Q: A tyrosine sits on a helix in the middle of this site, offering both an aromatic face and a hydroxyl. The target is phosphatidylglycerophosphatase A from Bacillaceae, and the design is an 80-residue minibinder.

Target: MNNQQDLYLAAKTALSDRGVDLNELAILVCNAQRKHNPDITEEIAMHHINSVLKKREIQHAILTGIALDVAAEQKLLPEPLLGIIERDEGLYGVDETLAMSITGCYGSIASSNFGYFDITKPGIIGLYNDKKAKPGEVHTFLDDILCSIVAASCSRLAHRNG

Starting binder: DNGPANEYEKEFVEAFFKHFKRKSPKNYLIVKPYYDKAKKGELTKGEFKEFLKVMASEMGKSFEQMLQMWDLFVSFKEYQ

How do they meet?

A: The binder's fourth helix lies across that tyrosine, Tyr116, and the target helix spanning Leu28 to His36, while its first helix reaches target Ile119 and Asp88. All structures and binding changes here are computed, not measured.

Q: What does isoleucine in place of the binder's Phe73 do?

A: Predicted binding is weaker. Phe73, on the fourth helix, rests against target Tyr116 and Thr120. The model cannot place the isoleucine candidate reliably, so its contacts offer no explanation. The start remains the working design.

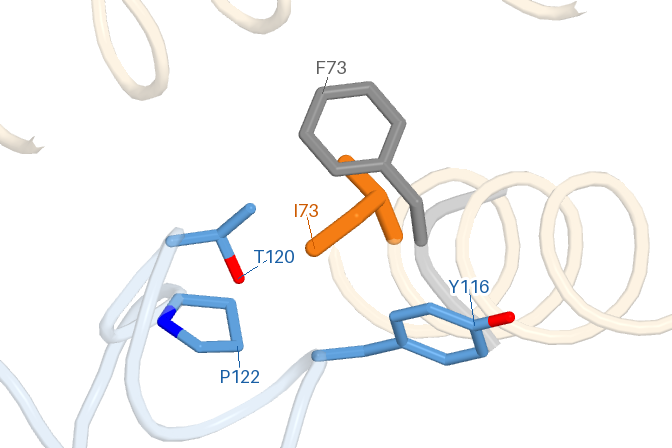
Isoleucine (orange) in place of binder Phe73 (gray), with target Tyr116, Thr120 and Pro122 in blue. Throughout, dashed lines are the polar contacts of just the one model drawn; only those that persist from model to model count as bonds in the text.

Q: And histidine in place of Phe73?

A: This candidate scores far above the start and becomes the working design. Histidine gives up target Thr120 but keeps a ring against Tyr116 and adds a hydrogen bond to it, plausibly the source of the gain. Elsewhere, binder Phe12 reaches the same tyrosine, binder Lys23 forms a salt bridge with target Glu96, and binder Ser75 bonds to the backbone of target Ala32. Binder Phe20 leaves target Ile119.

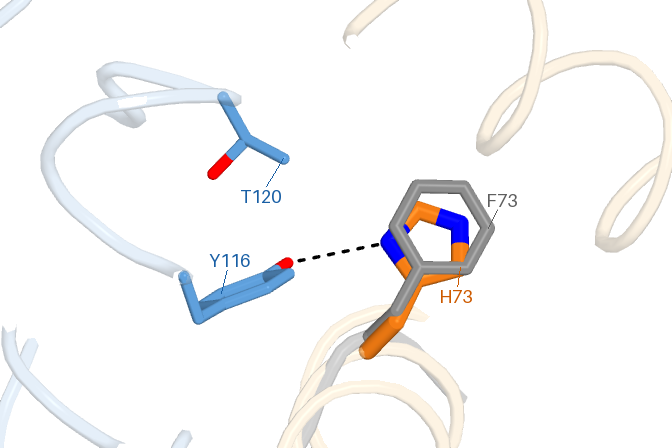
Histidine in place of binder Phe73, with target Tyr116 and Thr120.

Q: What about asparagine in place of Tyr79, near the binder's end?

A: Predicted binding is about the same, and tyrosine stays. Tyr79 lies along target Arg34 and Lys35, with a backbone hydrogen bond to Arg34. Asparagine loses that bond and Lys35 but picks up target Asn31, which may compensate.

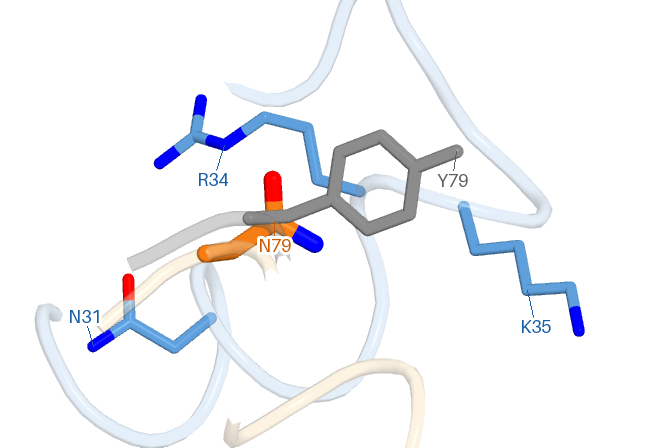
Asparagine in place of binder Tyr79, with target Asn31, Arg34 and Lys35.

Q: How does tryptophan in place of His73 fare?

A: It is less likely to bind, by the model. The larger ring covers target Tyr116 and Thr120 but lacks histidine's hydrogen bond, and binder Ser75 loses its bond to target Ala32. Extra surface apparently cannot replace a well-placed polar group.

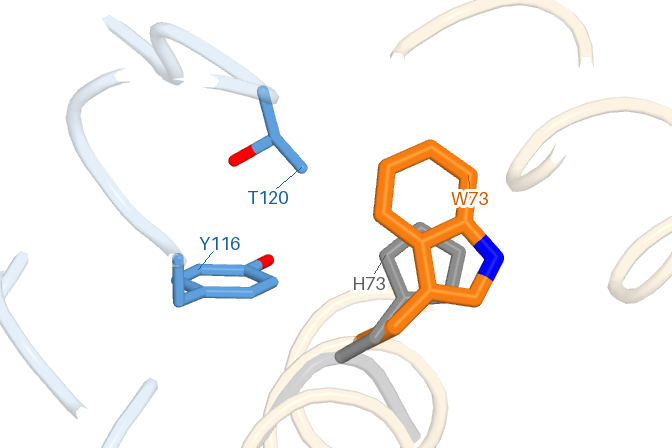
Tryptophan in place of binder His73, with target Tyr116 and Thr120.

Q: On the binder's first helix, what happens with glycine in place of Ala15?

A: The candidate scores below the working design. Alanine's methyl sits against target Thr120, whereas glycine only grazes target Ile119, from which binder Met59 also parts. The cost may lie in lost packing and in glycine's tendency to loosen helices.

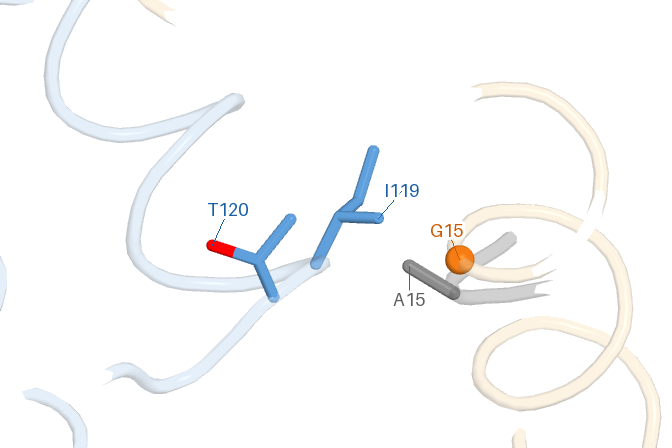
Glycine in place of binder Ala15, with target Ile119 and Thr120.

Q: And leucine in place of His73?

A: Predicted binding weakens, so histidine stays. Leucine still touches target Tyr116 but cannot hydrogen-bond to it, and binder Phe12 loses that tyrosine. This again suggests that nonpolar contact supplies only part of what histidine offers.

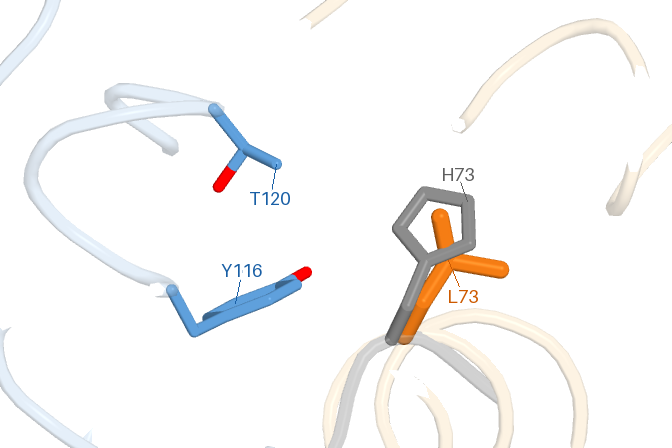
Leucine in place of binder His73, with target Tyr116 and Thr120.

Q: What comes of histidine in place of Gln68, on the fourth helix?

A: By the model it is more likely to bind, and the mutation is carried forward. Glutamine hydrogen-bonds to target Ser112, while histidine bonds to neighboring Asn113. Binder Ser75 also shifts its packing from target Lys35 to Ala32. The stiffer side chain and new partner may seat the helix more favorably.

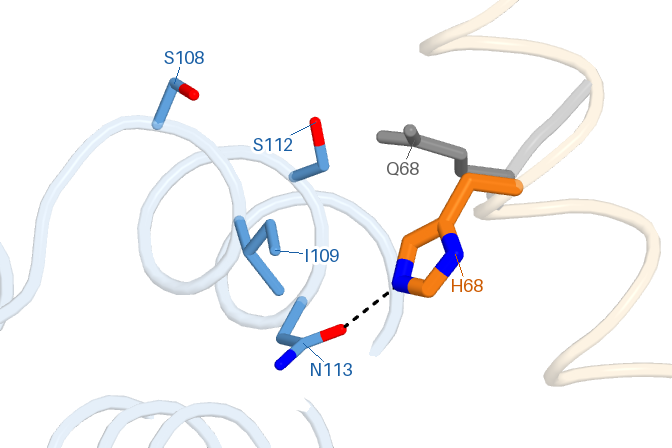
Histidine in place of binder Gln68, with target Ser108, Ile109, Ser112 and Asn113.

Q: What does valine in place of Phe76 do?

A: Predicted binding is stronger, making this the working design. From the fourth helix, phenylalanine touches target Leu28, Asn31, Ala32, Tyr116, Phe117 and Pro122. Valine lets go of Asn31 and Phe117 but keeps the rest, and binder Tyr79 now reaches Asn31. A smaller hydrophobic group may fit this largely nonpolar patch more comfortably, despite touching less of it.

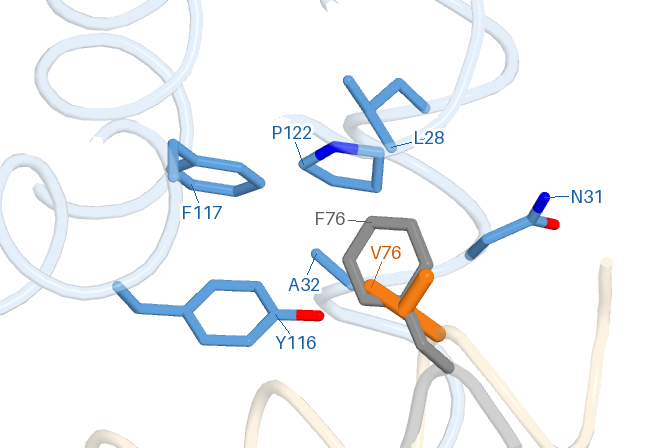
Valine in place of binder Phe76, with target Leu28, Asn31, Ala32, Tyr116, Phe117 and Pro122.

Q: Next door, what about glutamine in place of Ser75?

A: It scores far below the working design. Serine nestles against target Ala32 and hydrogen-bonds to the target backbone at Asn31, Ala32 and Lys35. Glutamine merely leans on Lys35, and is probably too long to bond with a backbone so close.

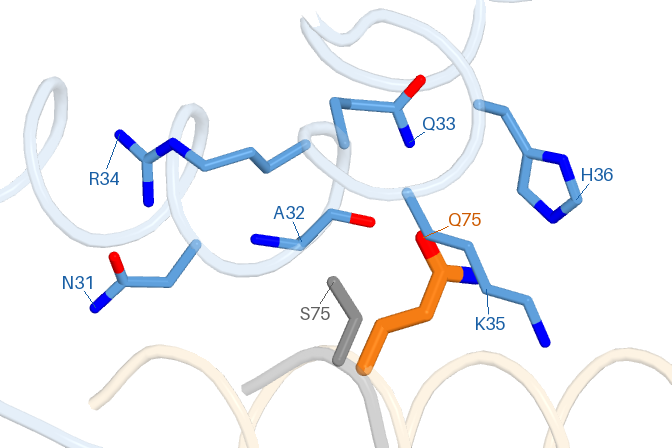
Glutamine in place of binder Ser75, with target Asn31 through His36.

Q: And proline in place of Val76?

A: Predicted binding is much weaker. Proline trades valine's whole hydrophobic patch for a contact with target Asn31. The hydrogen bonds from binder His73 to target Tyr116 and from binder Ser75 to target Ala32 also disappear. Lacking a backbone NH, proline likely distorts the helix that carries them.

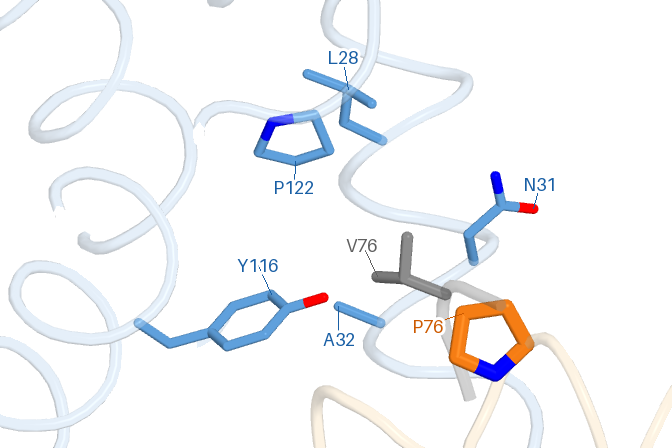
Proline in place of binder Val76, with target Leu28, Asn31, Ala32, Tyr116 and Pro122.

Q: How does serine in place of Lys61, in a binder loop, compare?

A: It scores about level and is not kept. Lysine only brushes target Ser111 and Ser112, and serine has no lasting contact, so the position seems to contribute little.

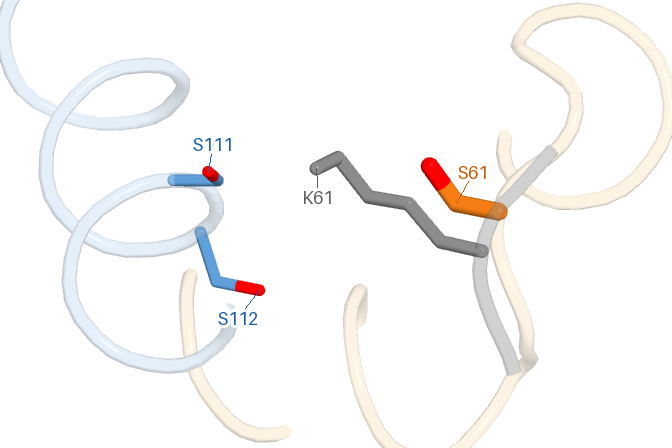
Serine in place of binder Lys61, with target Ser111 and Ser112.

Q: What happens with asparagine in place of Ser75?

A: The model finds it far less likely to bind. Asparagine touches target Ala32 and Lys35 but makes none of serine's backbone bonds. Even this shorter amide seems unable to stand in for the hydroxyl.

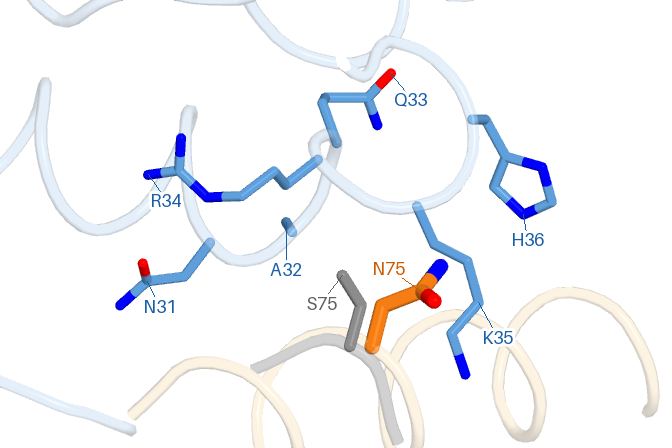
Asparagine in place of binder Ser75, with target Asn31 through His36.

Q: And aspartate in place of Ser75?

A: Predicted binding is far weaker, and serine stays. Aspartate rests against target Lys35 without forming a salt bridge, and the backbone bonds vanish. Its carboxylate cannot donate to backbone carbonyls, but since the neutral amides also fare badly, size and geometry are the likelier shared cause.

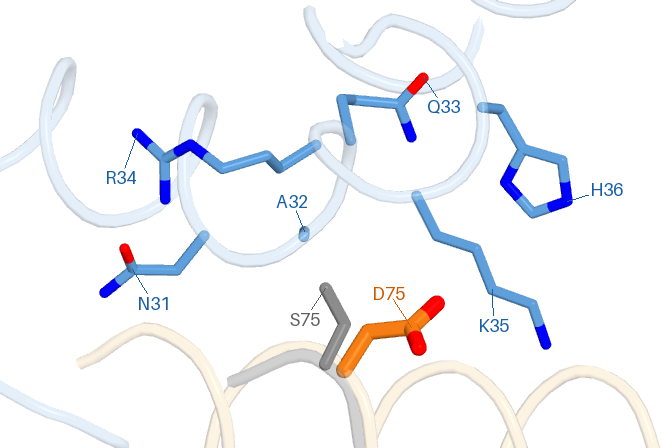
Aspartate in place of binder Ser75, with target Asn31 through His36.

Q: What about valine in place of Tyr79?

A: This candidate scores below the working design. Valine keeps target Asn31 and Arg34 but not Lys35. Binder Ser75 loses its bond to that lysine's backbone, and binder Val76 leaves target Pro122. Asparagine also misses Lys35, at no clear cost in an earlier design, so these knock-on shifts may matter more than the lost ring.

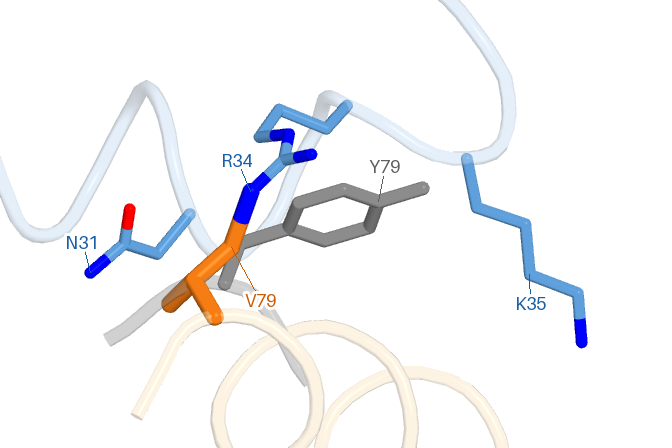
Valine in place of binder Tyr79, with target Asn31, Arg34 and Lys35.

Q: And tyrosine in place of Val74?

A: Predicted binding is essentially unchanged, so valine remains. At this fourth-helix position valine scarcely reaches target Lys35, while tyrosine lies against it, an added contact with no evident benefit.

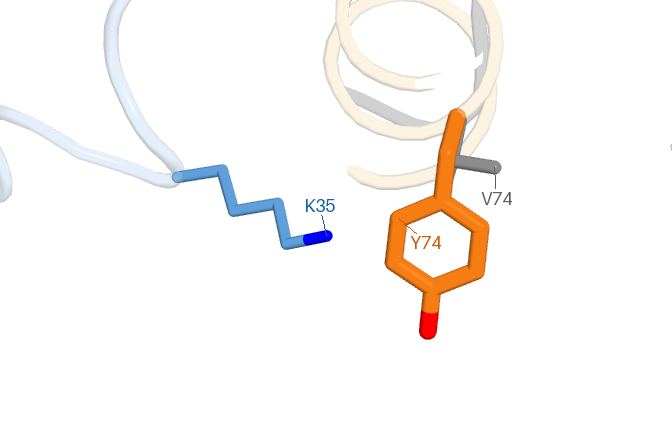
Tyrosine in place of binder Val74, with target Lys35.

Q: Which design ranks highest overall?

A: The one combining histidine in place of Gln68, histidine in place of Phe73 and valine in place of Phe76. It scores far above the start, and its interface is predicted with confidence.

Final binder: DNGPANEYEKEFVEAFFKHFKRKSPKNYLIVKPYYDKAKKGELTKGEFKEFLKVMASEMGKSFEQMLHMWDLHVSVKEYQ

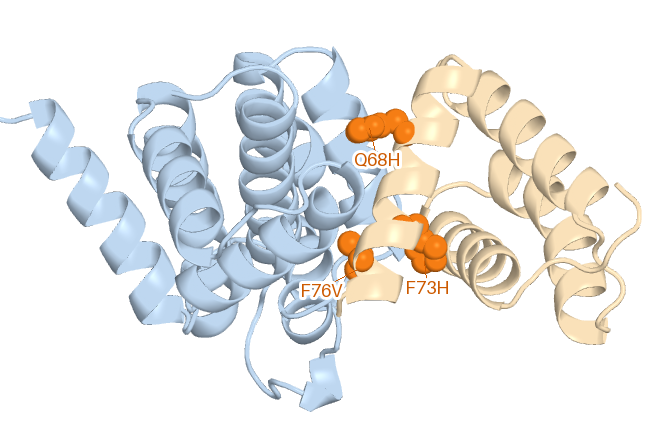
The final complex, with the target pale blue, the binder pale orange and side chains that differ from the start as orange spheres.

Q: What does this target want from a binder?

A: The predictions favor a helix of compact, well-placed side chains. On the binder, that means histidine at 73 bonding to target Tyr116, histidine at 68 bonding to target Asn113, serine at 75 against the target backbone around Ala32, and a small hydrophobic valine at 76 among target Leu28, Ala32, Tyr116 and Pro122.

Binder Ala15 and Tyr79 support the edges. Binder Phe12, Phe16, Met69 and Leu72 add nonpolar contact around target Tyr116 and Ile119, and binder Arg22, Lys23 and Asp71 form salt bridges, though no candidate tests these. The mutations at binder positions 61 and 74 make little difference.

The predictions disfavor longer or charged side chains at 75 and proline at 76 most strongly, followed by aliphatic or oversized residues at 73, glycine at 15 and valine at 79.